Student: The target is an NHL repeat containing protein from Rotaria magnacalcarata, possibly just one domain of it.

Target sequence: MDNLRYLYVSDTGKYEVRKYQLKDKNGTLVAGGNGQGNGINQLHTPTYIYVDQQQNVYVSDSSNHRVMCCTQGAKQGSVIVGGNGSGAAANQFNGSGALNFDQHGNLYVVDFLNFRVQRFSLK

Starting nanobody, numbered sequentially: QVQLAESGGGLVQPGGSLRLSCSASGGIFDGSALGWYRQAPGKQRELVASIYDLGYVLTNYADSVKGRFTISRDNVEKRVYLEMNNLKPEDTAVYYCNALKNFVLYWGQGTQVTVSS

A model of the two together, with the target as the first chain:
Amino acid sequence: MDNLRYLYVSDTGKYEVRKYQLKDKNGTLVAGGNGQGNGINQLHTPTYIYVDQQQNVYVSDSSNHRVMCCTQGAKQGSVIVGGNGSGAAANQFNGSGALNFDQHGNLYVVDFLNFRVQRFSLK
Amino acid sequence: QVQLAESGGGLVQPGGSLRLSCSASGGIFDGSALGWYRQAPGKQRELVASIYDLGYVLTNYADSVKGRFTISRDNVEKRVYLEMNNLKPEDTAVYYCNALKNFVLYWGQGTQVTVSS
Repeated sequence: MDNLRYLYVSDTGKYEVRKYQLKDKNGTLVAGGNGQGNGINQLHTPTYIYVDQQQNVYVSDSSNHRVMCCTQGAKQGSVIVGGNGSGAAANQFNGSGALNFDQHGNLYVVDFLNFRVQRFSLK
Repeated sequence: QVQLAESGGGLVQPGGSLRLSCSASGGIFDGSALGWYRQAPGKQRELVASIYDLGYVLTNYADSVKGRFTISRDNVEKRVYLEMNNLKPEDTAVYYCNALKNFVLYWGQGTQVTVSS
């Protein structure tokens, strides 16, 4: 429930995600912010985010066909699912979209251009 | 009322062209991935083309239609189109418009395309 104290905003035009506290006009960079790209410190199209109770930020980097996880204070993210090129294989997306976790910690990611929702067990 | 409605199907000769249109009502269009599937008799439904606007427009095509079909969208009219050129008998199928929004998949009723002499 970190969102009770912070607002997290994805900015597709700046290729970044920032968090804002009340009265913080500039926010704090939490993902991307190193130009458009597919590096682990970059994002291409950060569309959807999910923030867990440990303030880990999960970003759907839609045009890189991947989901990134950025831990608090880290300088770069890690690819947790996708990132294997665009396609319809089980480890691929074609435009990753909205994401959420179920009560068992499974990650669900919309795979937009394939018109499916994929489920991943993260252990 | 949420609806997808296809139009533009019909009978065409090999080598001919058709333009399919799909109107999206009930707020489906904005924020959706939009696409076309087809189902020929005795075959499974297959993805033909898809489009999504994320600030960058992404498209996808089945290999069998690349270079011949073009998907596009009209944000004012809330329509998605499939321009089908150089049609072949194997393109004969019922064509379905679909949309994916907020984890929900929507389907149209389908329009018949028949390619024969």

Tutor: Every structure and binding outcome here comes from computation, and none from measurement.

Student: What does G35Y do in the nanobody's CDR1?

Tutor: Predicted affinity decreases sharply. Gly35 only grazes the target's Phe115, and with tyrosine there the nanobody has no reliable modelled placement. There is probably too little room for a ring.

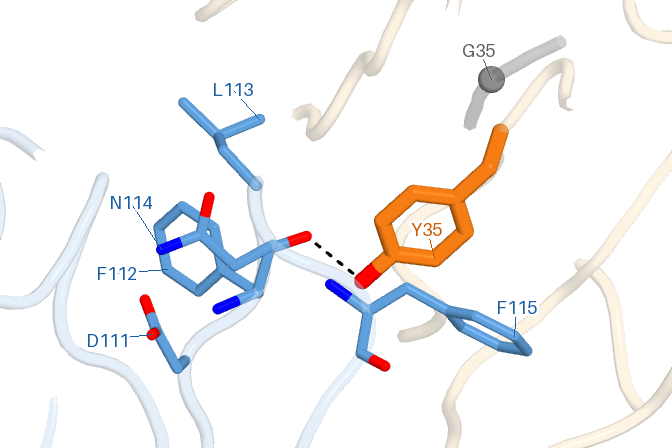
G35Y near target Phe112, Leu113 and Phe115, with the old side chain in gray, the new one in orange and target residues in blue. These views use one predicted model apiece and draw its polar contacts as dashes; the text follows the consensus of the predictions, so the two can differ.

Student: How about S50M/L58T/L105V?

Tutor: That design is strongly disfavored by the calculation. In CDR2, Ser50 hydrogen-bonds to the backbone of target Leu113 and touches Leu113 and Phe115, while Leu58 also rests on Leu113. In CDR3, Leu105 meets target Phe115. Methionine cannot replace the hydroxyl and both leucines shrink, but no dependable complex emerges to show which mutation matters.

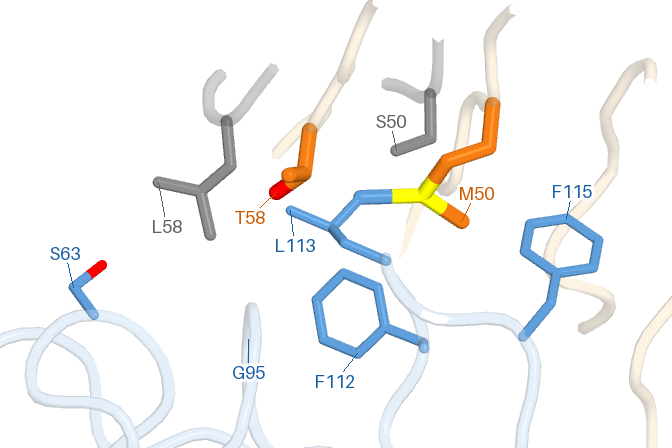
S50M and L58T near target Ser63, Phe112, Leu113 and Phe115.

Student: And A33D/L100P?

Tutor: It is a much poorer predicted binder, with no settled pose. Ala33 in CDR1 and Leu100 in CDR3 both lie against target Phe112 and Phe115, and Leu100 also reaches Val110. A charge on this greasy patch could be costly, as could a proline constraining the loop, but their effects cannot be separated.

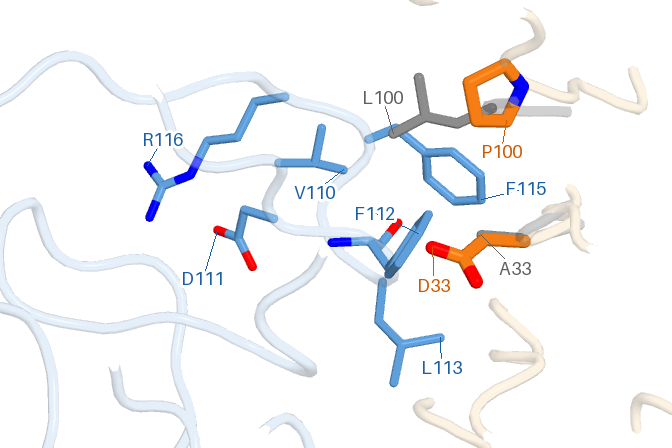
A33D/L100P laid onto the baseline pose, near target Val110, Phe112 and Phe115.

Student: What about S50E alone?

Tutor: Predicted affinity decreases steeply, and the docking becomes uncertain. Like methionine, glutamate is longer than serine and lacks the hydroxyl that bonds to the backbone of target Leu113. I infer that this spot needs a short hydrogen-bond donor.

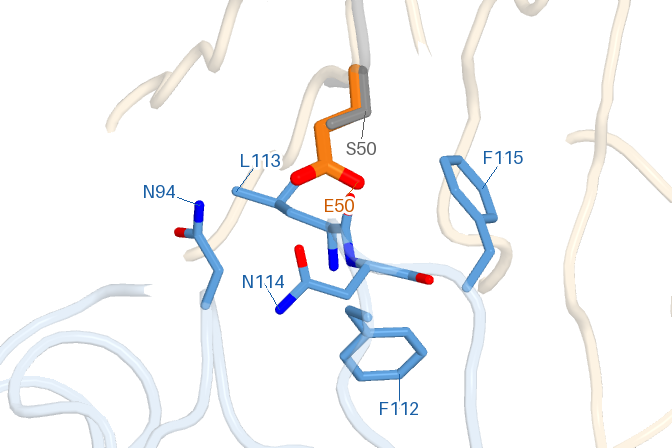
S50E laid onto the baseline pose, near target Leu113, Asn114 and Phe115.

Student: How does Y56R fare in CDR2?

Tutor: Predicted affinity is essentially unchanged. Tyr56 leans on target His44, and arginine keeps that contact while hydrogen-bonding to it. The cost of ordering a flexible side chain may offset the bond. The starting design remains the baseline.

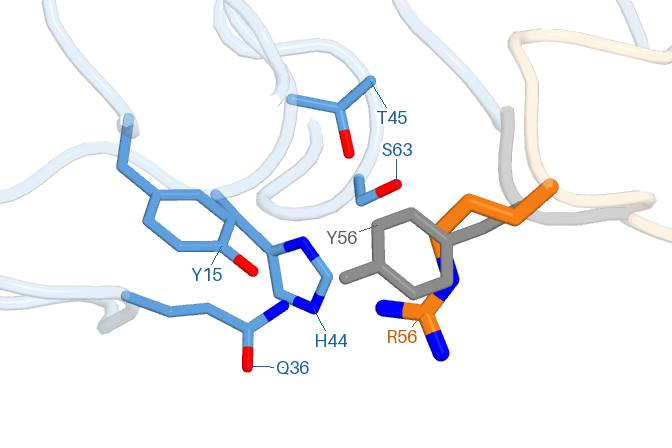
Y56R near target Gln36, His44 and Thr45.

Student: What happens with L105F?

Tutor: The calculation favors it, and it becomes the baseline. Where leucine meets only target Phe115, phenylalanine extends along the strand to Arg116 and Val117, and its broader nonpolar face plausibly explains the gain. Elsewhere, binder Leu47 picks up target Asn114, binder Tyr52 reaches Leu113, and binder Phe103 reaches Leu99.

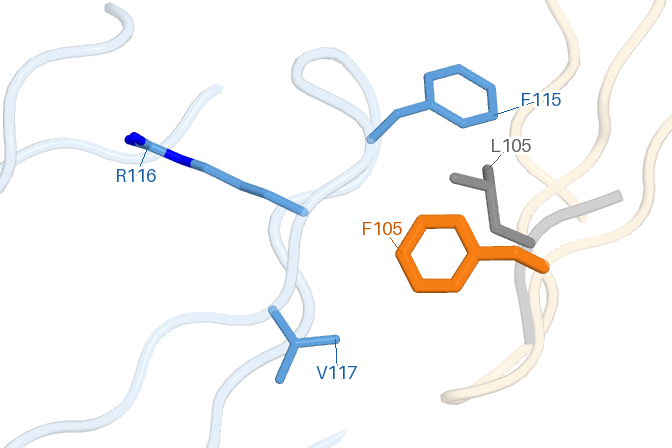
L105F beside target Phe115, Arg116 and Val117.

Student: And L34F in CDR1?

Tutor: This is a better predicted binder, so Phe34 joins the baseline. Both side chains make only marginal contact with target Phe115, which leaves the gain unexplained. Position 34 usually points into a nanobody's core, so the ring might support the loop from within.

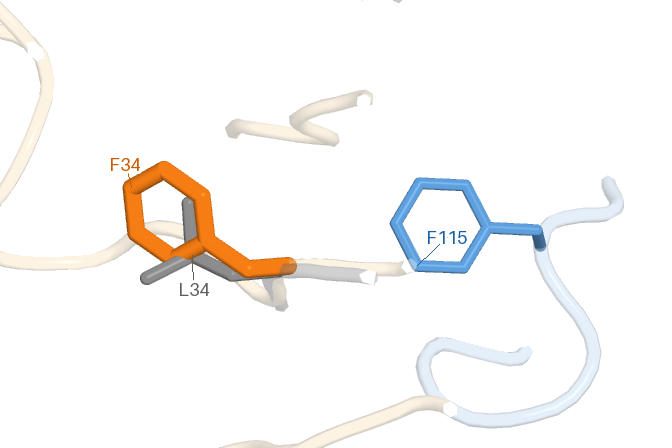
L34F with target Phe115.

Student: What comes of Y52W/V57I/L100V?

Tutor: Predicted affinity increases, and all three are carried forward. In CDR2, Tyr52 contacts target Phe112 and Leu113, and tryptophan adds Ser62, Gly95 and Ser96. Position 57 has no lasting target contact either way. Val100 keeps target Phe112 and Phe115 but gives up Val110.

Around them, binder Leu58 gains target Ser63 and binder Asn60 gains Asn94, while binder Ala33 loses Phe115 and binder Tyr56 loses a hydrogen bond to His44. The wide indole is a plausible contributor, but this design cannot assign the credit.

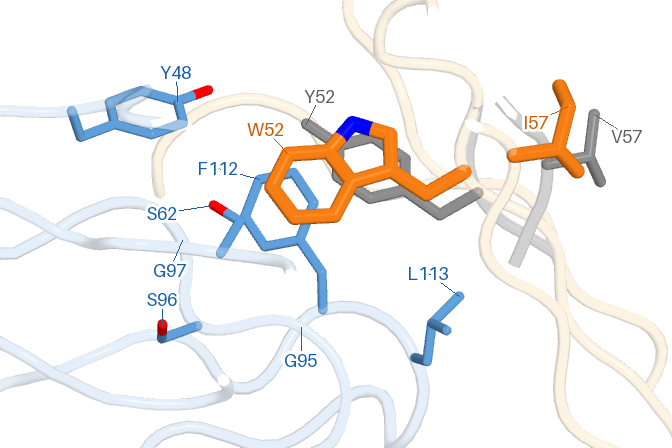
Y52W and V57I, with target Ser62, Gly95, Ser96, Phe112 and Leu113.

Student: What does A33L do?

Tutor: It makes a far poorer predicted binder. Ala33 sits against target Phe112, and with leucine no credible arrangement is found. Leucine is nonpolar too, so crowding is the likely problem.

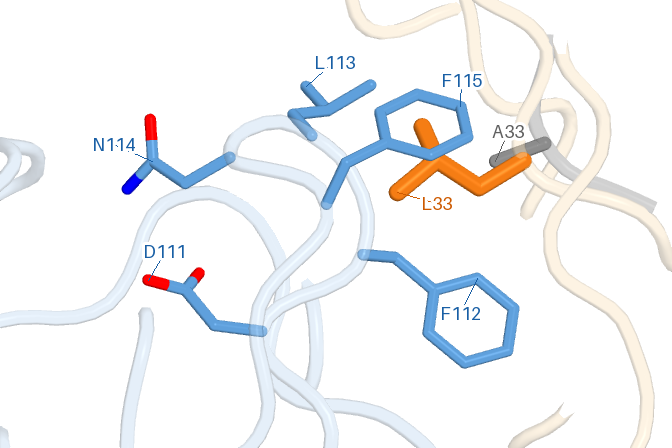
A33L laid onto the baseline pose, near target Phe112, Leu113 and Phe115.

Student: How about W52F?

Tutor: The calculation disfavors it heavily. Phenylalanine holds on to target Phe112 but loses Ser62, Gly95, Ser96 and Leu113. Binder Tyr56 and Leu58 also leave target Ser63, and a new hydrogen bond from Tyr56 to target Gln36 does not compensate. Aromatic character alone seems insufficient, and tryptophan's reach appears to matter.

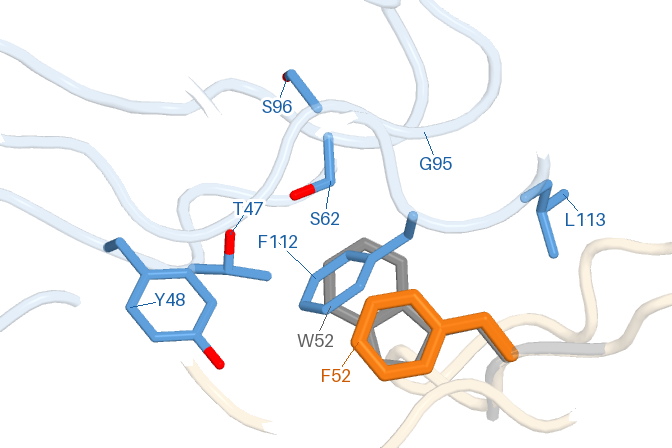
W52F near target Ser62, Gly95, Ser96, Phe112 and Leu113.

Student: And W52H/L54P/V100L?

Tutor: Predicted affinity decreases. His52 hydrogen-bonds to target Tyr48 but retains only Phe112 from tryptophan's partners. In CDR2, Leu54 touches target Thr45 and Thr47, whereas proline meets Thr45, Tyr48, Ser62 and Phe112 and bonds through its backbone to Thr47. Leu100 regains target Val110, but binder Asn102 loses its backbone hydrogen bond to Tyr48.

Losing the indole may outweigh the new contacts, which would fit W52F, though no mutation is isolated here.

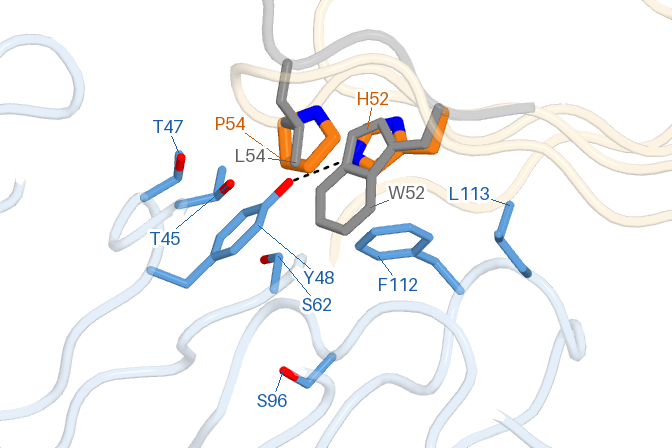
W52H and L54P near target Thr45, Thr47, Tyr48, Ser62 and Phe112.

Student: What is the result of F29Y/L54I?

Tutor: The pair is favored by the calculation and enters the baseline. Position 29 in CDR1 has no persistent target contact with either ring. Ile54 stays on target Thr47 but leaves Thr45, while binder Leu47 and Asn60 lose target Asn114 and Asn94, respectively. These contacts do not explain the improvement, and neither mutation can claim it alone.

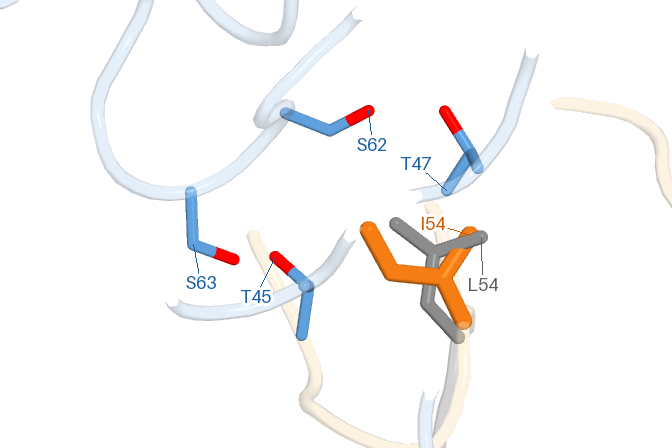
L54I near target Thr45, Thr47, Ser62 and Ser63.

Student: What about G35S?

Tutor: That is a poorer predicted binder. Serine makes fuller contact with target Phe115 than glycine does, but binder Leu47 loses that ring and gains Asn114, and binder Tyr56 leaves target Ser63. Taken with G35Y, this suggests that even a small side chain intrudes on the space for Phe115.

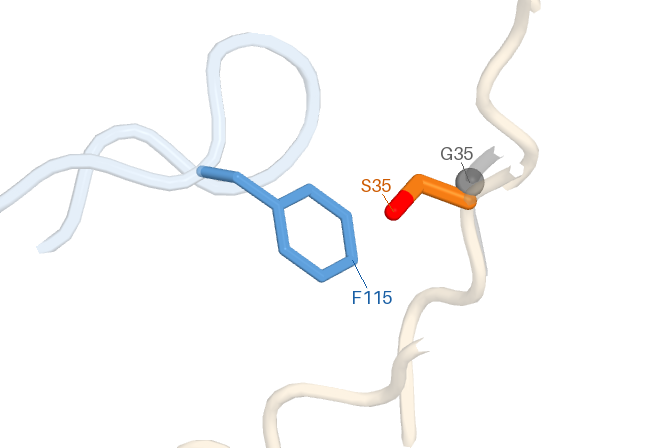
G35S beside target Phe115.

Student: How does G31A fare in CDR1?

Tutor: Predicted affinity decreases greatly, with no trustworthy pose. Gly31 only brushes target Phe112, so contacts offer little explanation. The loop may need a backbone shape that glycine adopts more easily than alanine.

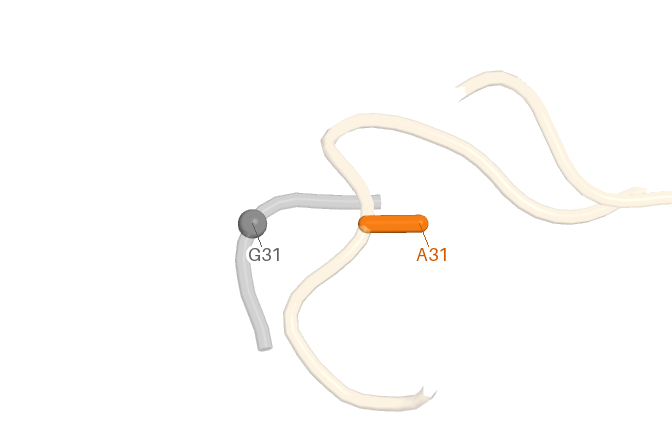
G31A laid onto the baseline pose, with no target residue close enough to be drawn.

Student: And A33G?

Tutor: It is strongly disfavored by the calculation, and the complex is no longer well defined. Glycine removes the methyl group that rests on target Phe112 and may loosen CDR1. Since leucine also fares badly, the fit seems sensitive to size in both directions.

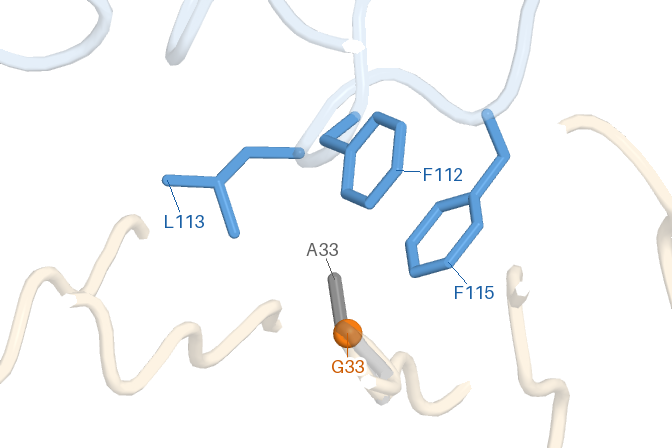
A33G laid onto the baseline pose, near target Phe112, Leu113 and Phe115.

Student: What does F34Y change?

Tutor: Predicted affinity holds about level, so the baseline keeps Phe34. Either ring is only in slight contact with target Phe115, and the added hydroxyl seems tolerated without bringing a benefit.

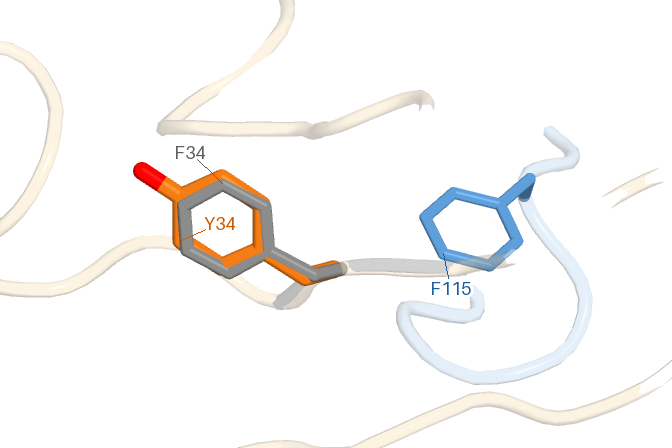
F34Y with target Phe115.

Student: How about A33Q?

Tutor: It gives a much poorer predicted binder, without a convincing placement on the target. Glutamine puts a long polar side chain where alanine's methyl meets target Phe112. Together with the other substitutions here, it points to a snug, nonpolar space.

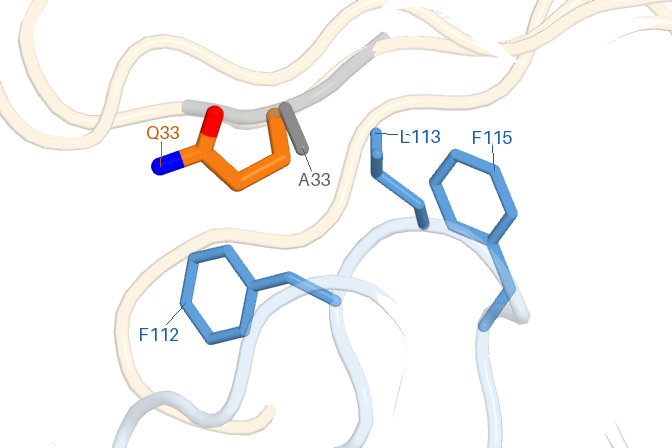
A33Q laid onto the baseline pose, near target Phe112, Leu113 and Phe115.

Student: Which design is best overall?

Tutor: The one carrying F29Y/L34F/Y52W/L54I/V57I/L100V/L105F. It is a far better predicted binder than the start, and its interface is modelled with confidence.

Final sequence: QVQLAESGGGLVQPGGSLRLSCSASGGIYDGSAFGWYRQAPGKQRELVASIWDIGYILTNYADSVKGRFTISRDNVEKRVYLEMNNLKPEDTAVYYCNAVKNFVFYWGQGTQVTVSS

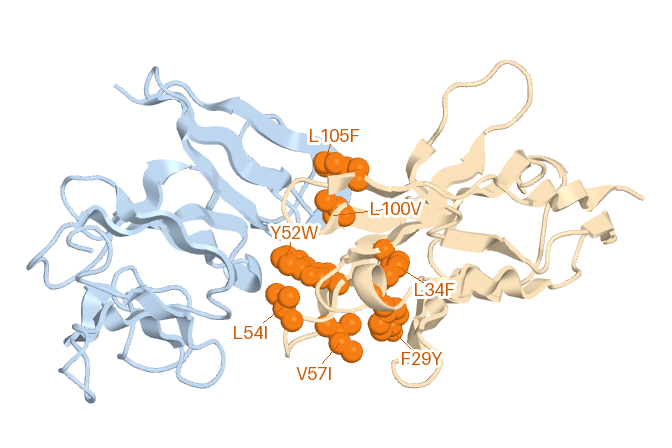
The whole final complex, with the target in pale blue, the binder in pale orange and the side chains that differ from the start as orange spheres.

Student: So what does this target want from a binder?

Tutor: The predictions favor close, largely nonpolar coverage of its Phe112, Leu113 and Phe115. Target Phe115 is surrounded by the binder's framework Tyr37 and Leu47, along with Ser50, Asn98, Val100 and Phe105. Binder Ala33 and Val100 meet target Phe112, and binder Leu58 covers Leu113.

Large aromatics are favored where there is room to spread. Binder Trp52 spans from target Phe112 and Leu113 to Tyr48, Ser62, Gly95 and Ser96, and binder Phe105 runs along Phe115 to Val117. Binder Phe103, never varied, covers the strands around target Ala98 and Val110. An aromatic is also preferred to leucine at binder position 34, despite little direct contact.

The modelled hydrogen bonds join binder Ser50 to the backbone of target Leu113, and the backbone of binder Asn102 to target Tyr48. Position 56 accepts tyrosine or arginine beside target His44.

The predictions favor keeping the binder's small residues exactly as they are: Gly31, Ala33, Gly35 and Ser50. They argue against added bulk or charge at 33 and 50, trimming 33 to glycine, any tested side chain at 31 or 35, and a smaller ring at 52.